Client: One phenylalanine in the target's last helix is gripped by both helices of my minibinder. The target is a helix-turn-helix transcriptional regulator from the Terrabacteria group.

Target: MNNKKLLGQRIKELRKKSNLTQEKLAELIDIETGSLSGIESGRHFPSLPTLEKIALKLNIEMKALFEFNHLVNIDSMKKNIIKNIDKLGDNEIKFIYKFFEDFKE

Starting binder: DEEEEVEEEIEELELRMEVFIEIKVLMARYVRRLLRGAGGARRREIERKWEEQNEEFLELLEEIMREAERVRRQ

Co-folded model of the target and the binder:
């Protein structure tokens, strides 16, 4: 399962928690229902403006969109990270390195 | 051609975001383990650092997303 599905699953979860259909949420955030369907199914990432509208209309903070602990398959995720670690830019690598320095036991 | 190059660049940026998000999930799990073993001042220090990490994560993710938007507009 790829990571687009994690964010899409989280958005779908939060939409359903708000008792909204795809059509209704798409209307509220001013996108086509097909576009929201693609986001929730993991076919592509939402744009930043679209994420901001989702958070606003669901009355949540942006960070809540990235709270996935209950949705993950750790082994699949590790394999994907190892396979694609070289896609990260310098700023992401520095951020990861700082994490290890800051959170050493 | 140019359209194909744009699509490839967008796919690469999306994969970059995917991997960065997955790493964030692993970081969160590790910090949760640290918090189970911490109390008092150490717990508060871990929580403060984690909040700073969350803010920086969002800033970096937003920059990648803005880059993808710029590429789409070409």
């Amino acid at each position: 399962m790829n990571n687009k599905k994690l964010l899409g699953q989280r958005i779908k979860e939060l939409r359903k928690k708000s008792n909204l259909t795809q059509e209704k949420l798409a209307e509220l955030i001013d996108i086509e229902t097909g576009s929201l369907s693609g986001i929730e199914s993991g076919r592509h990432f939402p744009s930043l403006p679209t994420l901001e509208k989702i958070a606003l209309k669901l009355n949540i903070e942006m960070k809540a969109l990235f709270e996935f602990n209950h949705l993950v398959n750790i082994d699949s995720m590790k394999k994907n990270i190892i396979k694609n670690i070289d896609k990260l830019g310098d700023n992401e690598i520095k951020f990861i390195y700082k994490f290890f320095e800051d959170f050493k036991e | 051609d140019e359209e194909e190059e744009v699509e490839e660049e967008i796919e690469e940026l999306e994969l970059r975001m995917e991997v960065f998000i997955e790493i964030k999930v692993l970081m969160a799990r590790y910090v949760r383990r640290l918090l189970r073993g911490a109390g008092g001042a150490r717990r508060r220090e871990i929580e403060r650092k984690w909040e700073e990490q969350n803010e920086e994560f969002l800033e970096l993710l937003e920059e990648i997303m803005r880059e993808a938007e710029r590429v789409r507009r070409q």

Consultant: That is target F95, part of a hydrophobic surface that includes F66, F99 and F103. All structures here are predicted, and every effect comes from a computed rating of the interface rather than a measurement.

Client: What does I21→V + E51→D do to the binder?

Consultant: In the first helix, I21 rests against target F45, F66 and F68; in the second, E51 only grazes K63. The mutant scores about level with the start, which remains the working design. Valine keeps F66 and F68, so the lost F45 contact appears dispensable.

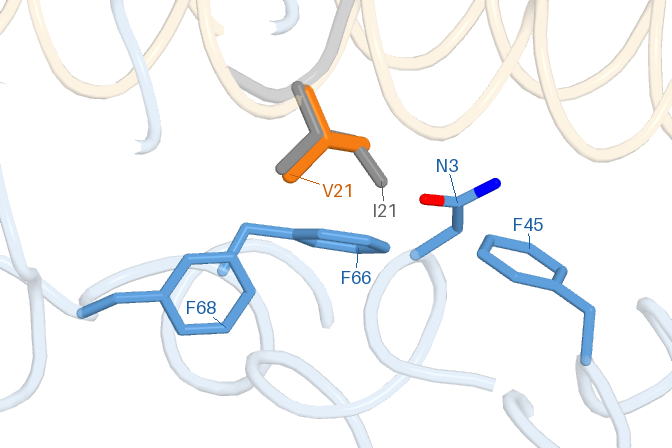
I21→V beside target F45, F66 and F68, with the old side chain gray, the new one orange and target residues blue. In every panel, a dashed line is a polar contact in that particular model; only those that persist from model to model count as bonds in the text.

Client: And E14→D + E18→P?

Consultant: Both glutamates touch target K4 and F45, with E14 forming a salt bridge to K4 and E18 also reaching N3. This mutant is predicted to bind more weakly. The shorter D14 loses the bridge, and proline may strain the helix.

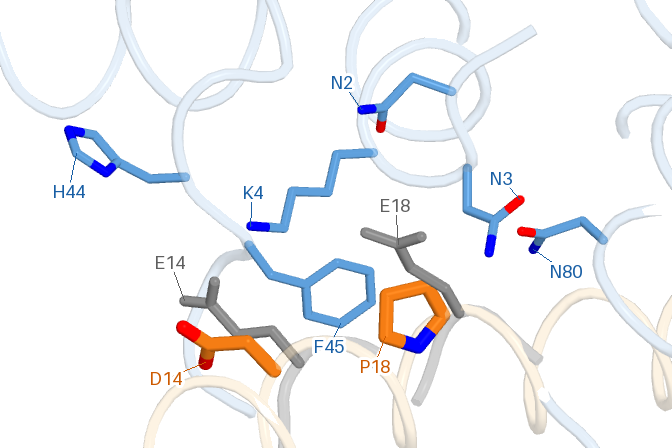
E14→D + E18→P near target N3, K4 and F45.

Client: What about E18→D + E22→Q?

Consultant: E18 is as before, while E22 lies against target N3, M77 and I81 and hydrogen-bonds to N80. The predicted effect is neutral, so neither edit is kept. D18 stays near N3 and F45, and Q22 preserves the N80 bond, suggesting that position needs no charge.

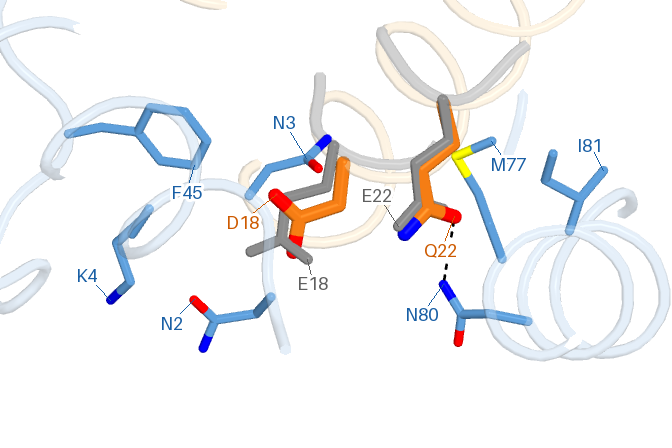
E18→D + E22→Q among target N3, F45, M77, N80 and I81.

Client: V25→N + Q53→R?

Consultant: V25 touches target F68, V72 and M77, and Q53 lies over F95, F99 and F103. The mutant is predicted to bind much more tightly and becomes the working design. N25 hydrogen-bonds to the backbone of F66, F68 and N69, satisfying polar groups that a valine side chain cannot. R53 forms a salt bridge with D102, despite the positive K98 nearby. Either edit or both could explain the gain.

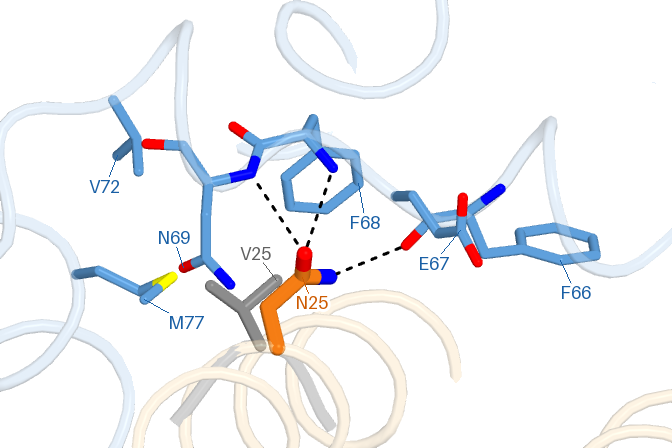
V25→N beside target F66, F68, N69 and M77.

Client: How does E12→Y + F20→W compare with that?

Consultant: E12 forms a salt bridge with target K87, and F20 sits against E92 and F95. The pair scores far below the working design. Y12 trades the bridge for a backbone hydrogen bond. W20 adds L88 and I96 but may crowd the site, since binder I64 loses touch with E92.

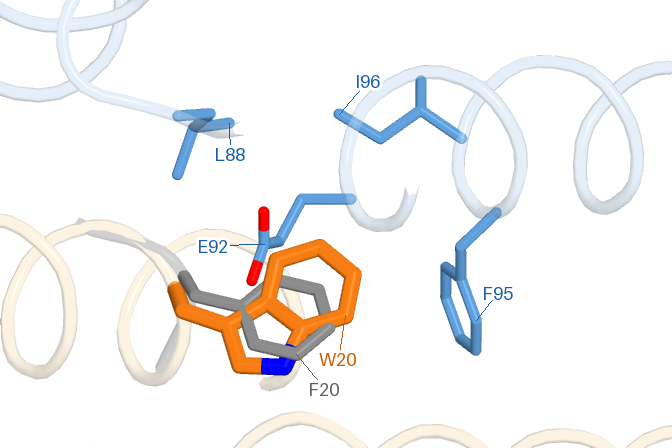
F20→W against target L88, E92, F95 and I96.

Client: Suppose we take V19→W + R32→S.

Consultant: V19 nestles among target I81, N84 and L88, whereas R32 has no lasting partner. These edits are predicted to destabilize the complex greatly. W19 meets N84 and K87 instead, and binder E12 loses its salt bridge. The ring is probably too large for the space, though S32 is not tested alone.

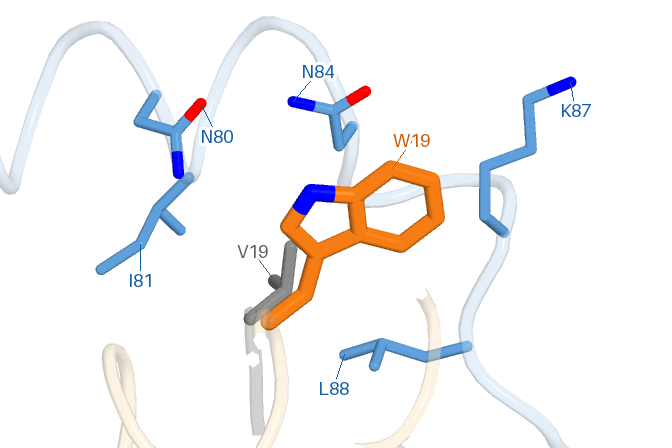
V19→W near target I81, N84, K87 and L88.

Client: What happens with R16→Y + R53→W?

Consultant: R16 touches target K87 and L88 and pairs with E92; R53 lies on F95 and F103 and pairs with D102. The predicted effect is strongly negative. Y16 hydrogen-bonds to E92 and the G89 backbone, and W53 adds F99, but these apparently cannot replace the lost salt bridges.

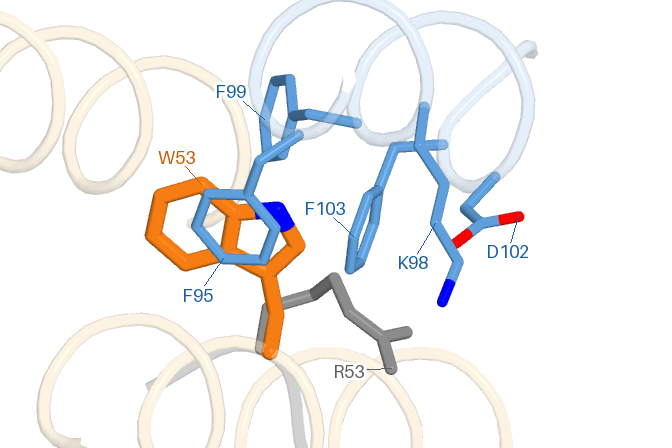
R53→W among target F95, F99, D102 and F103.

Client: And N25→D + L58→A?

Consultant: N25 bonds to the target backbone around F68, while L58 leans on M62 and F66. Much weaker binding is predicted. D25 keeps only M77, and A58 has no steady contact. Aspartate has asparagine's shape but cannot donate hydrogen bonds to backbone carbonyls, a likely cost alongside the lost leucine packing.

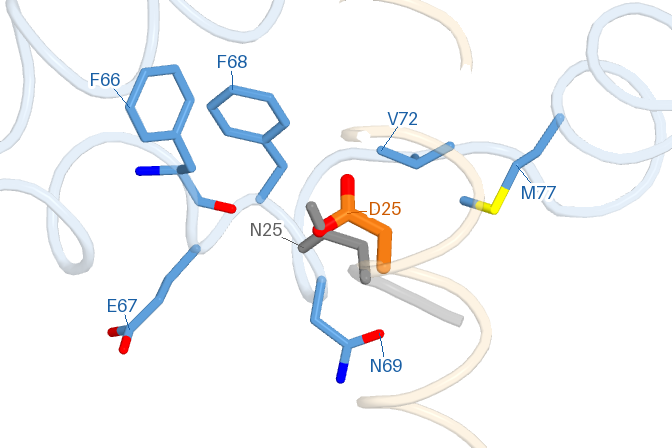
D25 in place of N25, near target F66, F68, N69 and M77.

Client: How about R16→K + F20→Y?

Consultant: Both old residues meet target E92, R16 through its salt bridge and F20 while also touching F95. This mutant scores far below the working design. Y20 gains a hydrogen bond to E92, but K16 loses the bridge, and the binder's bridges to K4 and K87 disappear too. Positive charge alone may not suffice at 16.

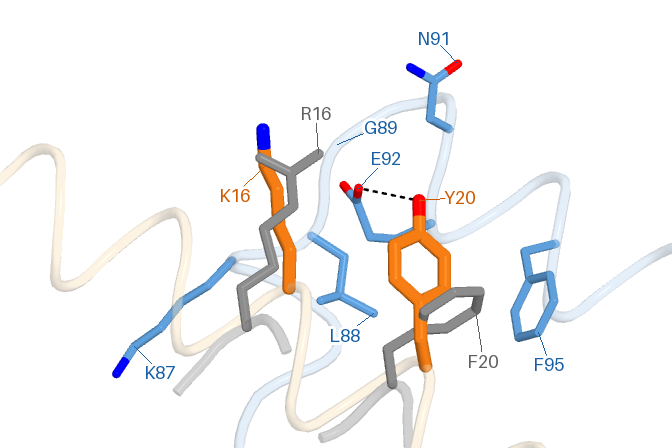
R16→K + F20→Y around target K87, L88, E92 and F95.

Client: E22→N + R29→M?

Consultant: E22 bonds to target N80 beside M77 and I81, and R29 lies along N69 and I74. The predicted effect is negative. N22 bonds to both N3 and N80, and M29 keeps the arginine's neighbors, so the contacts offer no clear explanation.

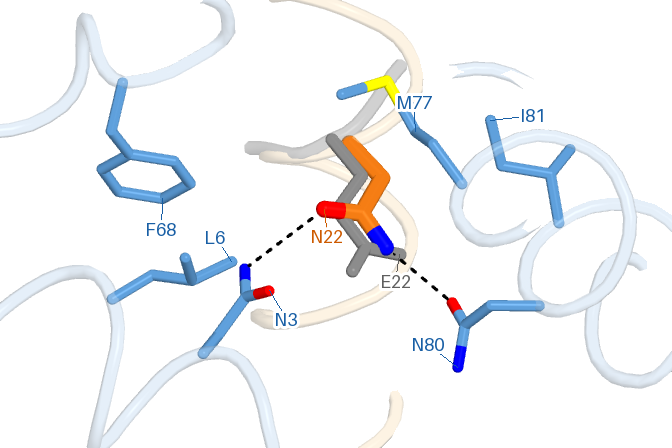
E22→N near target N3, M77, N80 and I81.

Client: What of E22→S + N54→F?

Consultant: E22 again starts with its N80 bond, and N54 touches target K63. The mutant is predicted to bind much more weakly. S22 bonds to N3 rather than N80. F54 spreads over M62, K63 and F66, while binder N25 loses its bonds to F66 and F68, perhaps because the added bulk shifts the binder.

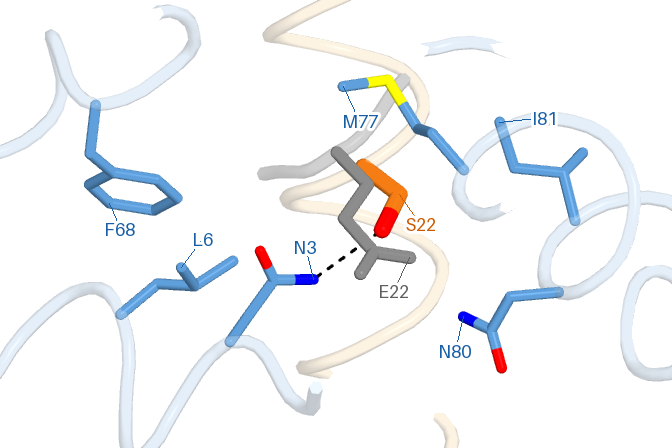
E22→S near target N3, M77, N80 and I81.

Client: And E12→Q + R29→D + R42→K?

Consultant: E12 pairs with target K87, R29 covers N69 and I74, and R42 pairs with E105. Together the edits are predicted to destabilize the complex severely. Both salt bridges vanish and the short D29 hardly reaches its neighbors; any of these losses could contribute.

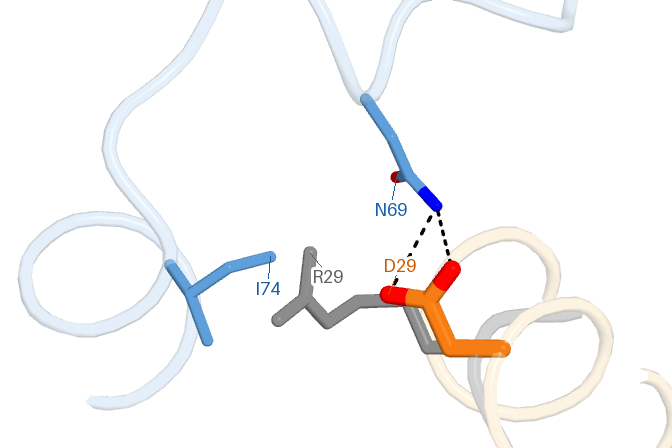
R29→D beside target N69 and I74.

Client: What does E22→N + R29→A + Y30→A give?

Consultant: E22 and R29 span the target from N69 to I81, while Y30 rests on F99 and bonds to the F103 backbone. The predicted effect is large and negative. N22 keeps the N80 bond, but the alanines make only glancing contact. The drop exceeds that of E22→N + R29→M, which points to the bulk lost at 29 and 30.

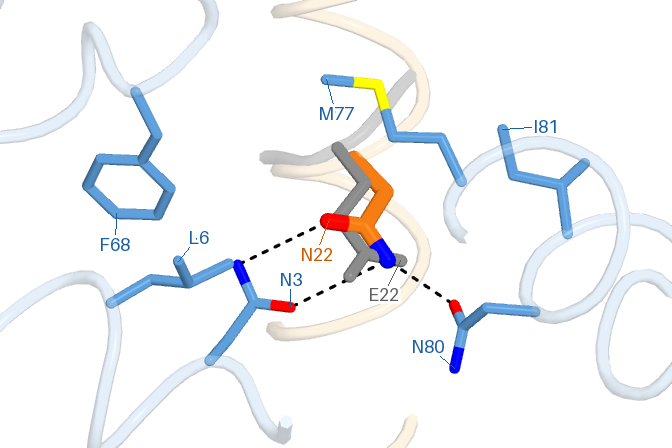
E22→N with target M77, N80 and I81.

Client: Y30→F + E51→N + E63→D?

Consultant: Y30 has that backbone bond, E51 now forms a salt bridge with target K63, and E63 brushes N91. The mutant scores below the working design. F30 keeps F99 but lacks the hydroxyl that bonds to F103, N51 loses the bridge, and D63 has no regular partner. The missing polar links are plausible causes.

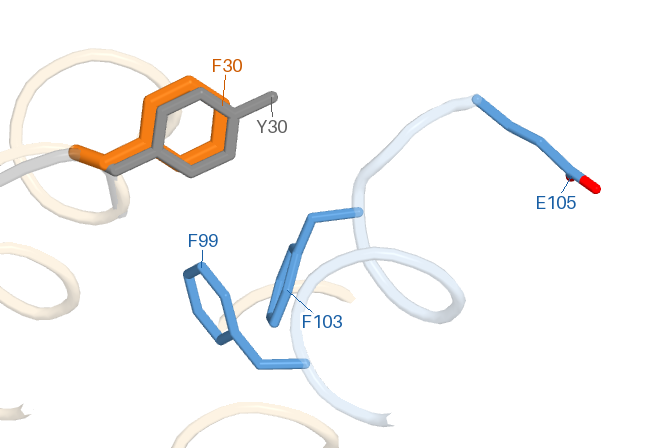
Y30→F beside target F99 and F103.

Client: How does M17→R + V19→I + E51→H fare?

Consultant: M17 touches target F45, V19 sits among I81, N84 and L88, and E51 pairs with K63. The prediction is for much weaker binding. R17 still meets F45, but binder E14 loses both F45 and its bridge to K4. I19 exchanges I81 for N80, and H51 offers K63 only a hydrogen bond. Lost charge pairs and crowding at 19 may both matter.

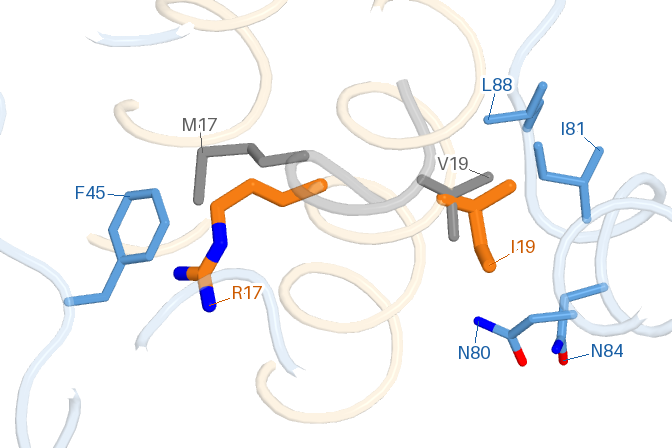
M17→R + V19→I near target F45, N80, N84 and L88.

Client: And V19→T + A28→S + N54→Q?

Consultant: V19 has those same neighbors, A28 skims target N69, and N54 touches K63. This combination is predicted to stabilize the complex and becomes the working design. T19 keeps N84 and L88, S28 and Q54 touch the target only lightly, and binder K24 gains a hydrogen bond to the F66 backbone. Threonine's valine-like size may suit 19, but no single edit can be credited.

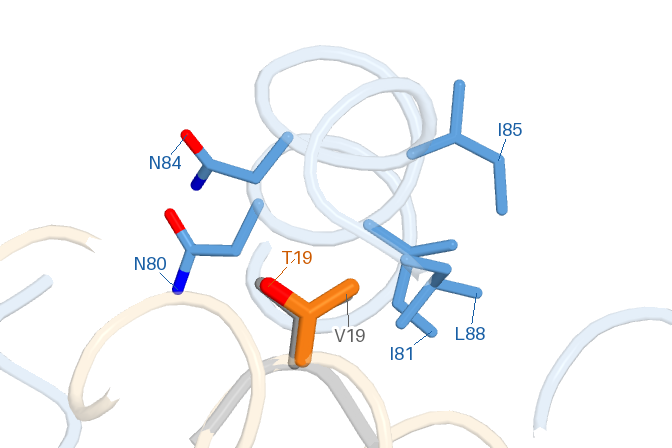
V19→T near target I81, N84 and L88.

Client: What about E18→D + M27→F?

Consultant: E18 touches target N3 and F45, and M27 fits among F95, I96 and F99. The mutant scores below the new working design. D18 loses F45, and F27 adds F100 while binder N25 loses some contact with N69. Since D18 appeared in a neutral mutant, the rigid ring is the likelier cause, though the background differs.

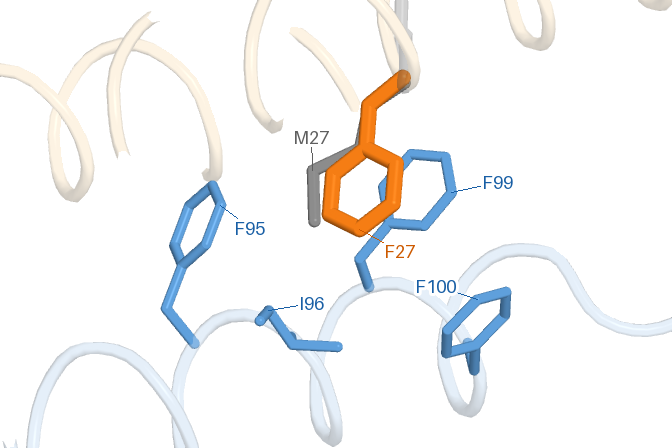
M27→F among target F95, I96, F99 and F100.

Client: Which design comes out best overall?

Consultant: The one carrying V19→T + V25→N + A28→S + Q53→R + N54→Q. It is predicted to bind far more tightly than the start, with a confidently modelled interface.

Its sequence: DEEEEVEEEIEELELRMETFIEIKNLMSRYVRRLLRGAGGARRREIERKWEERQEEFLELLEEIMREAERVRRQ

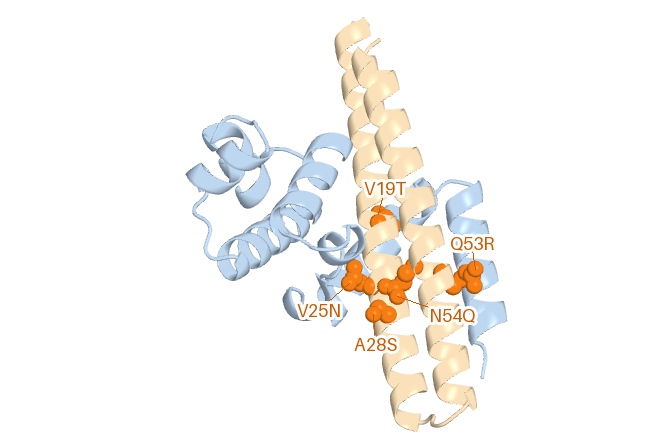
The final complex, with the target pale blue, the binder pale orange and side chains that differ from the start as orange spheres.

Client: So what does this target want from a binder?

Consultant: The predictions favor a hydrophobic core edged with well-placed polar groups, although edits came in groups and individual roles are inferred. Binder F20, M27, Y30, W50 and F57 cover the target's F95, F99 and F103 patch, while I21, L58 and L61 cover F66.

Around that core, they favor asparagine at 25 to bond with the target backbone, the tyrosine hydroxyl at 30, glutamate or glutamine at 22, a long side chain at 29 and a small one at 19. Arginines at 16 and 53 pair with target E92 and D102, and glutamates at 12, 14 and 51 pair with K87, K4 and K63.

They disfavor extra bulk at 19 and 20, phenylalanine at 27 or 54, proline at 18, aspartate at 25, and trading salt bridges for aromatic contact.